# Fitting a helical minibinder to a tRNA-binding domain

This site posed a problem of mixed chemistry. On the target, a tRNA-binding domain-containing protein, exposed hydrophobic side chains lay among acidic and basic ones across a surface of strands, loops and a short helix. A binder had to cover the oily parts without leaving the nearby charges stripped of water and unpaired.

Target sequence: MNRLKERTDYETFQKLDIRIGRIISVDSFPEARKPAYKLKIYFGDDIGILNSSAQITNYKPEDLLGRLVVAVVNFPPKRVANFISQVLVLGSITKDGVKLLSVDEGAVPGDYVA

Starting binder, 85 residues: SNLTKEEMTKLIRKELYKIVKILEEAGGLLSDELIANLVEQIKTKYPKFPNKEEVGAKLIELLKKLKKGEITAKQAREEVVKILQ

A model of the two together, with the target as the first chain:
């Protein structure tokens, strides 16, 4: 059931730090239990480069490199197998895999998302 | 894969232009090791490209110059075309 979640407030939403980042590295992640890539993502000079494990092997690596993504950057780091994942890349959860959110050209790494 | 040199050149150039964009944006934050790894990934993907080791070394040196601000992104893209000939 995909019922509406409980109501929340804008203050709670504002606690998430959501940024535009650019994928600058895509590596295989054979140690992961589910198919995934290891990503390095640039979020502008203030944040810098952060790591993510992402279950987006429905994409070819060359179609990911250089792509702008939407990510939550302020969760505690999470160990996934032998890797520390720092950010959550956002996407649509579909029957055919995760479909990444896109942003128009003109957005830059480090931009806030509201 | 059974790509011609011409086909491989086009695909490799497209990937290098993405790297040039990345370096233009984040230059000083990218390590030389990351630059080398990005080129190595291209070499691994196109193992039949002629003179790949020499070409790879030239690309790494070019991208390091871009990282340092010694050349512009436009100059880097022009040199990529020459290196891949």
């Amino acid at each position: 059931m995909n019922r509406l979640k409980e109501r929340t407030d804008y203050e709670t939403f504002q606690k998430l730090d959501i940024r535009i980042g650019r994928i600058i590295s895509v590596d295989s992640f054979p140690e992961a239990r589910k198919p995934a890539y290891k990503l390095k993502i640039y979020f502008g000079d203030d944040i810098g480069i952060l790591n993510s494990s992402a279950q987006i092997t429905n994409y070819k690596p060359e179609d990911l490199l250089g792509r702008l993504v939407v990510a939550v950057v302020n969760f505690p780091p999470k160990r996934v197998a032998n890797f520390i994942s720092q950010v959550l890349v956002l996407g649509s959860i579909t029957k055919d895999g995760v479909k990444l959110l896109s942003v128009d050209e003109g957005a830059v790494p480090g931009d806030y998302v509201a | 894969s059974n790509l011609t040199k011409e086909e491989m050149t086009k695909l490799i150039r497209k990937e290098l232009y993405k790297i040039v964009k990345i370096l233009e944006e984040a230059g000083g934050l990218l390590s030389d090791e990351l630059i080398a790894n990005l080129v190595e990934q291209i070499k691994t993907k196109y193992p039949k490209f002629p003179n790949k080791e020499e070409v790879g070394a030239k690309l790494i040196e070019l991208l390091k110059k871009l990282k340092k601000g010694e050349i512009t992104a436009k100059q880097a893209r022009e040199e990529v075309v020459k290196i891949l000939q």

All structures and binding outcomes here were predicted by computer, and none was measured in an experiment. Each trial mutated the parent sequence, meaning the best design up to that point, and its mutations were carried forward only if the variant ranked higher.

## The end of helix 1 and the adjoining loop

Trial 1 made E25R. Binder E25 had formed a salt bridge with target R22, rested against R22 and P109, and made a backbone hydrogen bond to target Y42. The mutation was predicted to be unfavorable for binding. The variant could not be placed reliably on the target, plausibly because an attractive charge pair had become two repelling arginines.

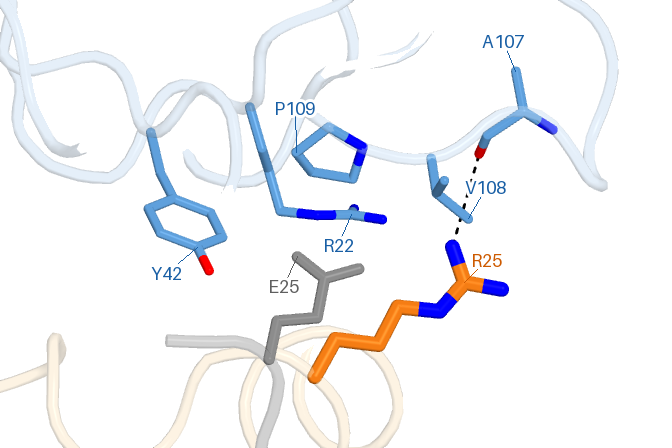
E25R near target R22, Y42 and P109, with the old side chain in gray, the new one in orange and target residues in blue. The close-ups each come from a single predicted structure, whose polar contacts are dashed; the text follows the consensus of the predictions, so the two can differ.

Trial 2, E25Y, replaced the same partner of target R22 with a neutral aromatic residue. In predicted binding, this made the binder inferior to the parent sequence. Again no dependable complex emerged, which suggested that losing the carboxylate was costly even without added repulsion.

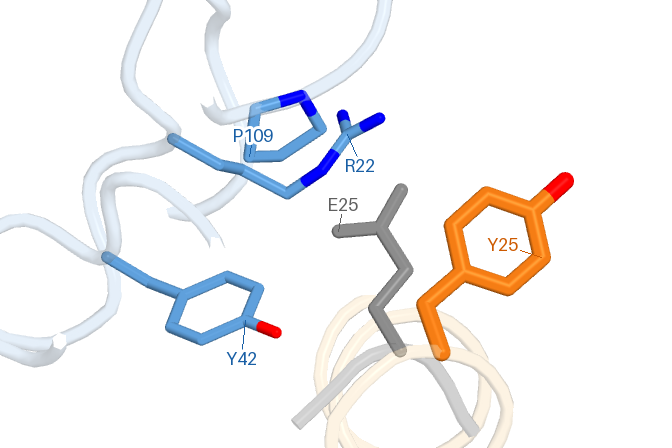
E25Y, overlaid on the parent's pose, with target R22, Y42 and P109.

Trial 3 combined L29K, Q41L and K74E. Binder L29, in the loop, had lain against target Y42 and I49, Q41 in helix 2 had hydrogen-bonded to target D27, and K74 in helix 4 had no lasting contact. Of the two designs, the better predicted binder was the parent sequence. The variant's placement was uncertain. A charge on a hydrophobic patch or the loss of a hydrogen bond could each have been responsible.

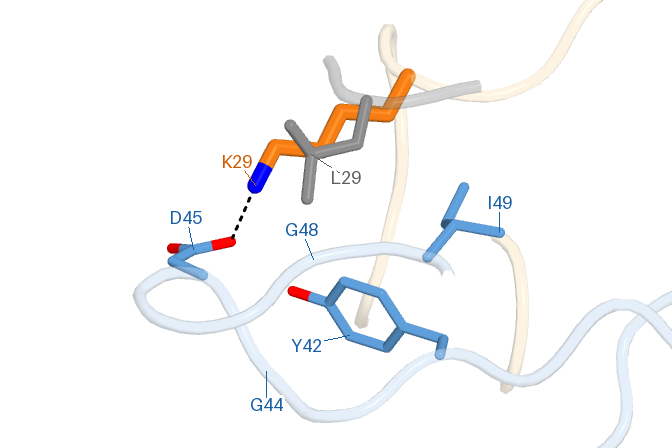
L29K with target Y42, D45, G48 and I49.

Trial 4 made L30I in the binder's loop, where the leucine had leaned on target I24. Following this mutation, predicted binding was greatly enhanced, and the variant became the parent sequence. Binder I30 only grazed target I24 and I49, so its contacts did not explain so large a gain. Isoleucine branches closer to the backbone than leucine and may have favored a loop shape that seated the neighboring helices better.

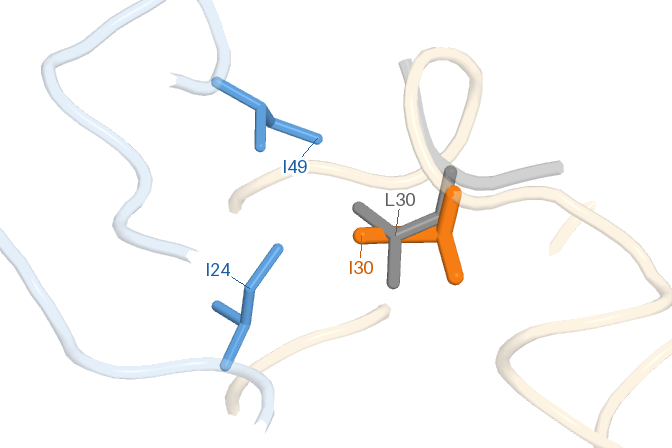
L30I with target I24 and I49.

## Helix 4 and the polar rim

Trial 5 made I83V in binder helix 4, at a residue with no persistent contact with the target. The variant was predicted to perform about on par with the parent sequence and was not kept. V83 also stayed clear of the target, so one methyl group there probably mattered little.

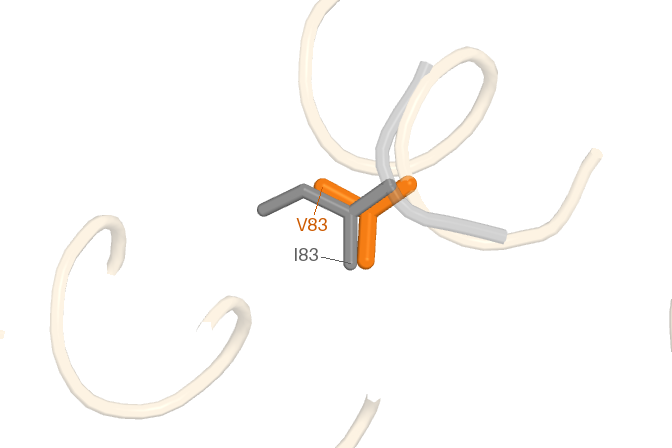
I83V, with no target residue near enough to draw.

Trial 6 paired E25I with N37H. Binder E25 had held the salt bridge to target R22, and N37 in helix 2 had hydrogen-bonded to target D27. The pair was computed to be strongly unfavorable for binding. No trustworthy binding mode remained. Loss of the glutamate was a likely cause, given the earlier single mutations, though N37H may have added to it.

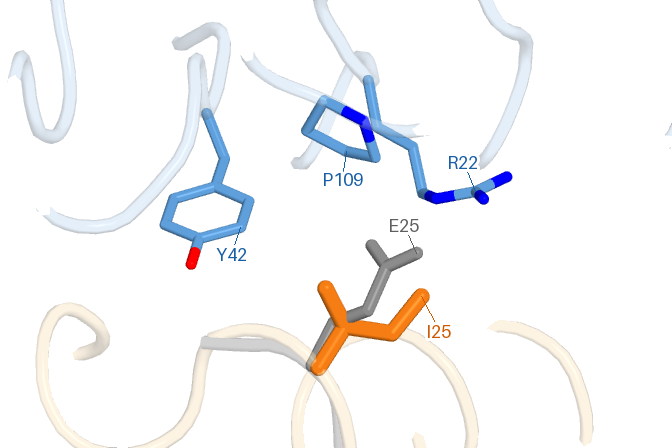
E25I, superimposed on the parent's pose, with target R22, Y42 and P109.

## The two ends of the interface

Trial 7 introduced E15Y, L29Y and K45R. At one end, binder E15 had touched target E62 while K45 formed a salt bridge with it. At the other, binder L29 had touched target Y42. In modelled binding, these mutations made the binder superior to the parent sequence, and all three were carried forward.

Y15 lay against target E62 and L65, and R45 kept the salt bridge while also pressing against E62. Y29 spread over target Y42, D45, G48 and I49 and hydrogen-bonded to the D45 backbone, and binder I30 settled onto target I24. Removing an acid from beside E62 and covering more surface were both plausible benefits, but no mutation could be credited alone.

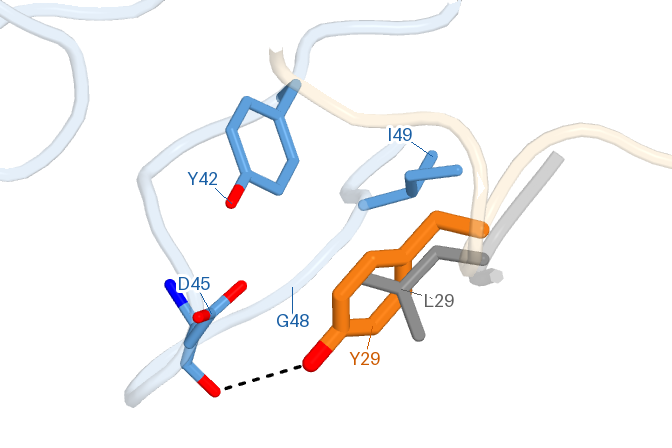
L29Y with target Y42, D45, G48 and I49.

## The central faces of helices 1 and 2

Trial 8 made A26I in helix 1, where the binder's alanine had sat against target Y42. Between variant and parent sequence, the better predicted binder was the parent, by a wide margin. I26 still touched Y42, and new contacts appeared from binder K18, Y29 and L34 to target L65, D45 and K40, respectively. However, binder E25 no longer nestled against target R22 and P109. Isoleucine was probably too large here and shifted the helix.

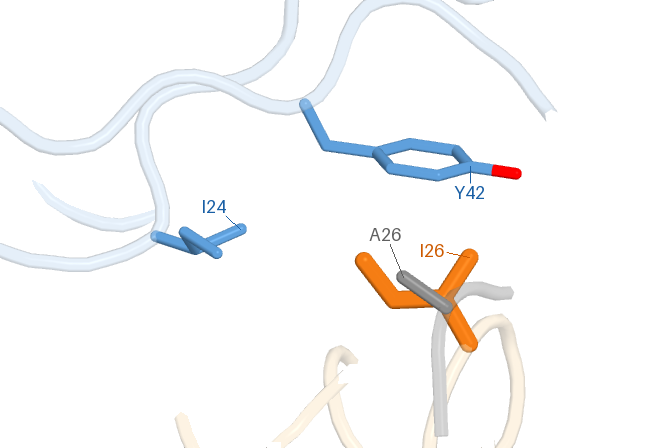
A26I with target I24 and Y42.

Trial 9 combined I22V and R45V. Binder I22 had covered target I24, L65 and G66, and R45 had paired with target E62. With these mutations, predicted binding was reduced. V22 reached only I24, while V45 touched E62 without a salt bridge. Binder Y29 also lost its packing against target D45, and N37 its hydrogen bond to target D27. Both the thinner hydrophobic contact and the missing charge pair may have contributed.

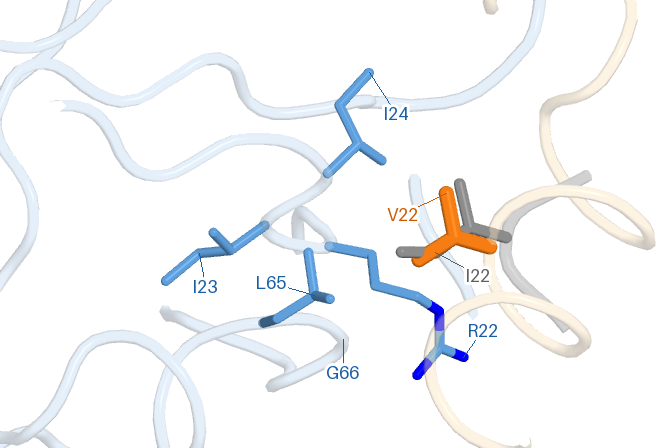
I22V with target R22, I24, L65 and G66.

Trial 10 made K21L. Binder K21 had lain against target R22, bringing two positive charges close together. In the prediction, the variant performed about as well as the parent sequence, which stayed in place. L21 kept the contact without the like charge, suggesting that the repulsion had cost little, perhaps because a flexible lysine can turn its tip toward water.

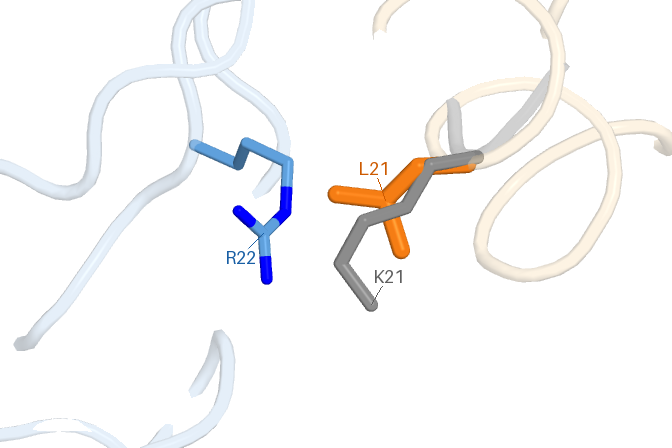
K21L beside target R22.

Trial 11 brought together K18H, I19L and L34F. Binder K18 had hydrogen-bonded to the backbone of target E62, I19 had brushed target L65, and L34 had rested on target I24. The set was predicted to be highly unfavorable for binding. The complex was too uncertain for contacts to be read. Histidine may have lacked lysine's reach, or phenylalanine may have crowded I24, but the effects could not be separated.

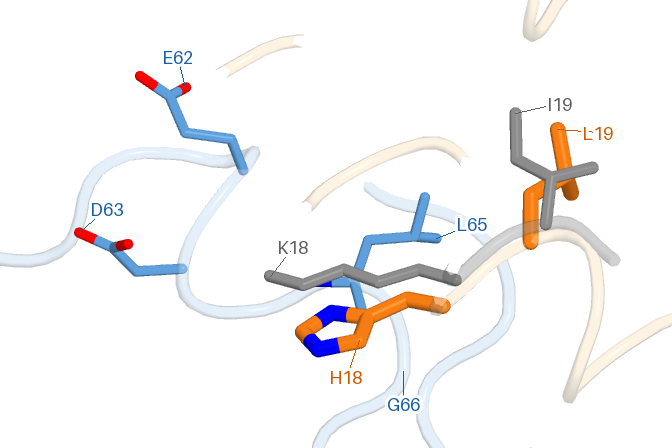
K18H and I19L with target E62, D63, L65 and G66.

Trial 12 paired I22L with Q41Y. Binder I22 had contacted target I24, L65 and G66, while Q41 had hydrogen-bonded to target D27 and the backbone of target V26. In expected binding, the pair left the binder inferior to the parent sequence.

L22 kept those neighbors and added target R22. Y41 gave up the glutamine's bonds, lying instead against target P61 and E62 and hydrogen-bonding to E62. Binder R45 came near the like charge of target K60, and binder E25, Y29 and I30 lost interactions with target R22, D45 and I24, respectively. The new local contacts seemed to come at the expense of the wider fit.

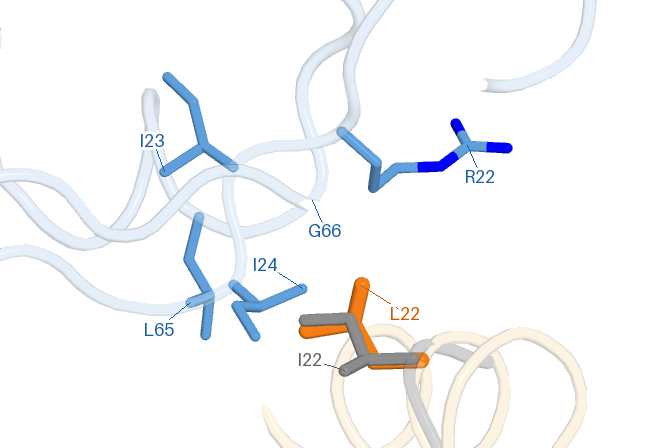
I22L with target R22, I24, L65 and G66.

## Around target R22 and Y42

Trial 13 combined K21L with Y29L. Binder K21 had adjoined target R22, and Y29 had spanned target Y42, D45, G48 and I49, with a hydrogen bond to the D45 backbone. Of the two designs, the better predicted binder was the variant, which became the parent sequence.

L21 rested on R22, and L29 touched only Y42. Binder K18 gained contact with target L65, while I22 drew away from target G66 and I30 from target I24. These contacts did not readily explain the gain. Since K21L alone had been about neutral, the return to leucine at 29 appeared to help, at least alongside L21. The tyrosine may therefore have been a passenger in trial 7.

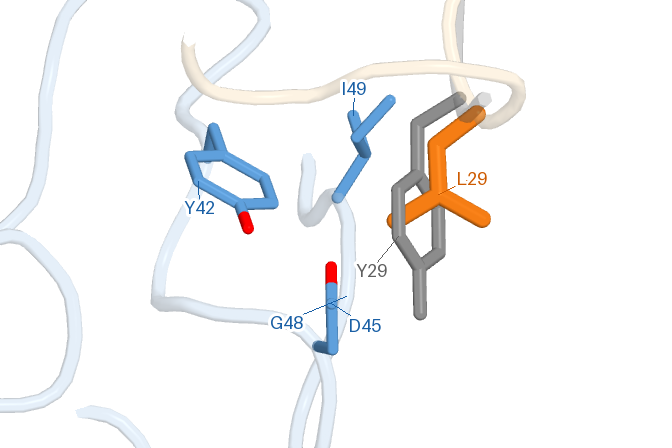
Y29L with target Y42, D45, G48 and I49.

Trial 14 made K18I, E25D and L34I. Binder K18 had engaged target L65 and the E62 backbone, E25 had met target R22, Y42 and P109, and L34 had touched target I24. After these mutations, computed binding was sharply reduced. The binder took up no convincing position. An isoleucine side chain cannot donate lysine's hydrogen bond, and aspartate has glutamate's charge with less reach, so either polar anchor may have failed. L34I could also have contributed.

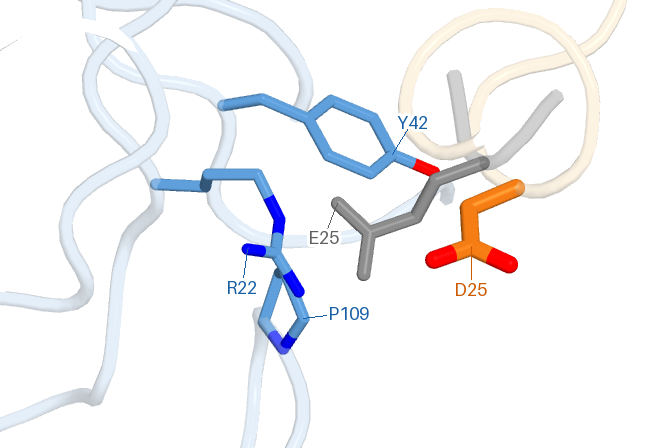
E25D with target R22, Y42 and P109.

Trial 15 made E25L, L29F and L34G. Binder E25 had paired with target R22, L29 had leaned on target Y42, and L34 on target I24. The variant was predicted to perform far worse than the parent sequence. Its position on the target was unresolved, as with the earlier replacements of E25. Besides the lost salt bridge, glycine removed a hydrophobic side chain and may have loosened helix 2. The effect of F29 remained unknown.

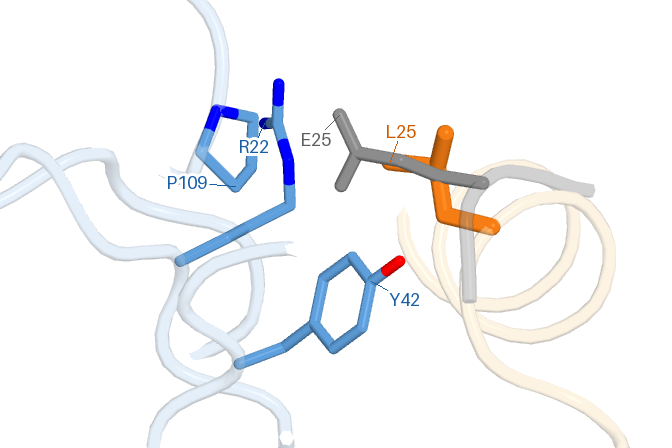
E25L with target R22, Y42 and P109.

## The patch around target I24 and L65

Trial 16 combined I22V, A26V and L38F. Binder I22 had bridged target I24 and L65, A26 had touched target Y42, and L38 had touched target L65. The combination was unfavorable for predicted binding. Binder V26 stayed on Y42, but V22 and F38 each contacted only I24. Uncovering L65 was a plausible cause, and echoed the loss of the same contact by V22 in trial 9.

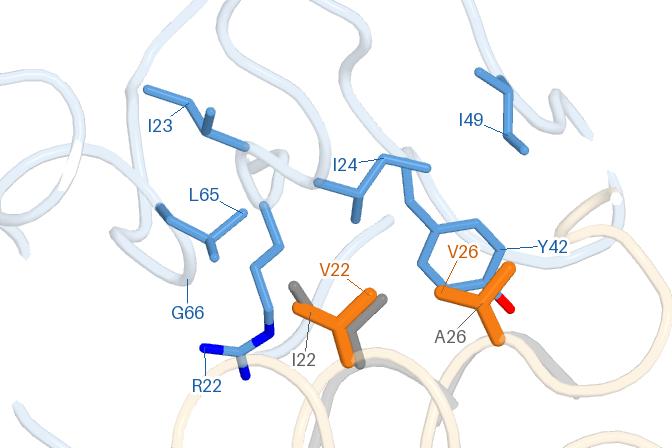
I22V and A26V with target I24, Y42, I49 and L65.

Trial 17 made I22F alone, at the binder residue spanning target I24 and L65. In modelled binding, it made the binder far inferior to the parent sequence. F22 reached target R22 and G66 as well, but binder L38 came off L65, and Y15 and R45 lost their packing against target E62. The ring probably acted as a wedge, touching more itself while lifting its neighbors away.

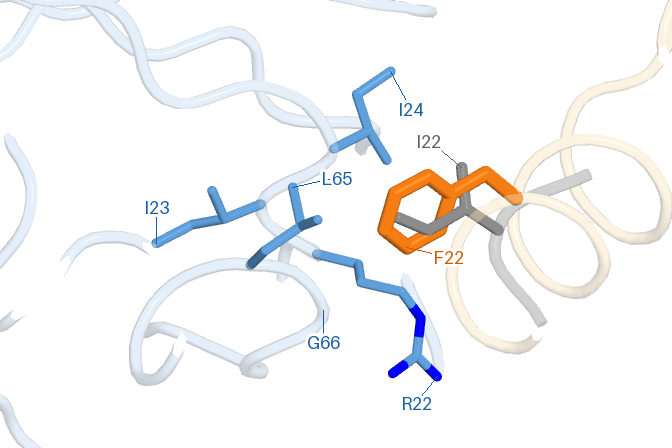
I22F with target R22, I24, L65 and G66.

Trial 18 made A26V alone, where the binder's alanine had faced target Y42. Neither the variant nor the parent sequence was clearly the better predicted binder, so the parent was retained. Binder V26 kept the Y42 contact, though L21 slipped off target R22. The position apparently had room for valine but not isoleucine, and the loss in trial 16 more likely involved I22V or L38F.

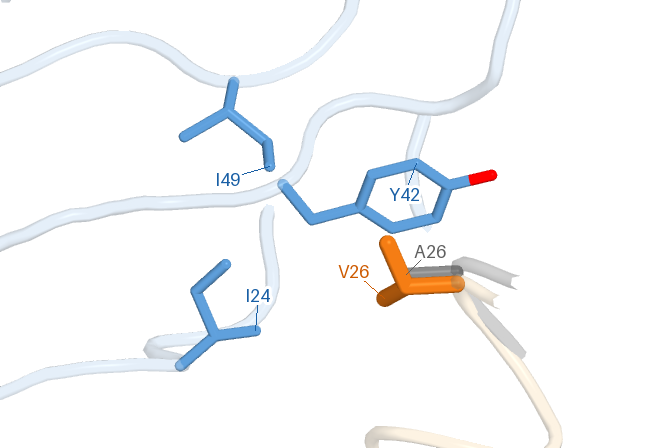
A26V with target I24, Y42 and I49.

## The interface as a whole

The best design overall was the trial 13 variant, which was predicted to bind far better than the start. It carried E15Y, K21L, L30I and K45R, with position 29 back at leucine.

Final binder: SNLTKEEMTKLIRKYLYKIVLILEEAGGLISDELIANLVEQIKTRYPKFPNKEEVGAKLIELLKKLKKGEITAKQAREEVVKILQ

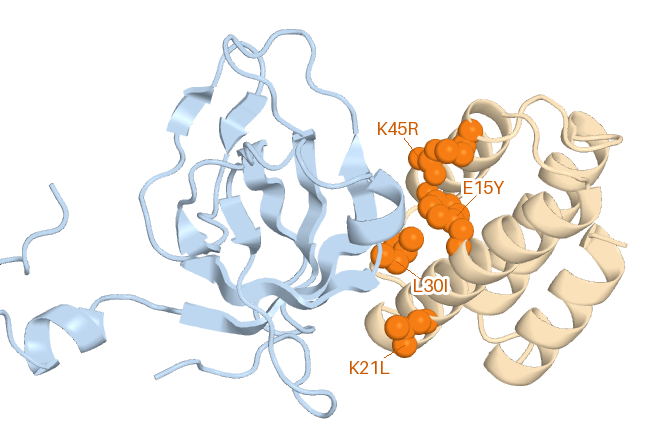
The final complex, with the target in pale blue, the binder in pale orange and the side chains that differ from the start as orange spheres.

The predictions favored a center of medium-sized aliphatic side chains, with binder I22, L34 and L38 covering target I24 and L65. At 22, phenylalanine was strongly disfavored, while valine and leucine appeared only in losing combinations. Against target Y42, they favored alanine or valine at binder position 26 and leucine at 29. Isoleucine at 30 gave the only gain traceable to a lone mutation, despite little direct contact.

Around that center, the predictions favored matched polar partners, most clearly glutamate at binder position 25 opposite target R22, since every variant lacking it ranked lower. The best design also met target E62 with K18 at its backbone, a positive charge at 45 and tyrosine at 15, and met target D27 with the amides N37 and Q41, although these binder positions were varied only in combinations. Position 21 accepted lysine or leucine. The changes to avoid were replacing E25, stripping polar partners from the rim, and adding too much bulk at 22 or 26, where a larger side chain could cost contacts elsewhere in the interface.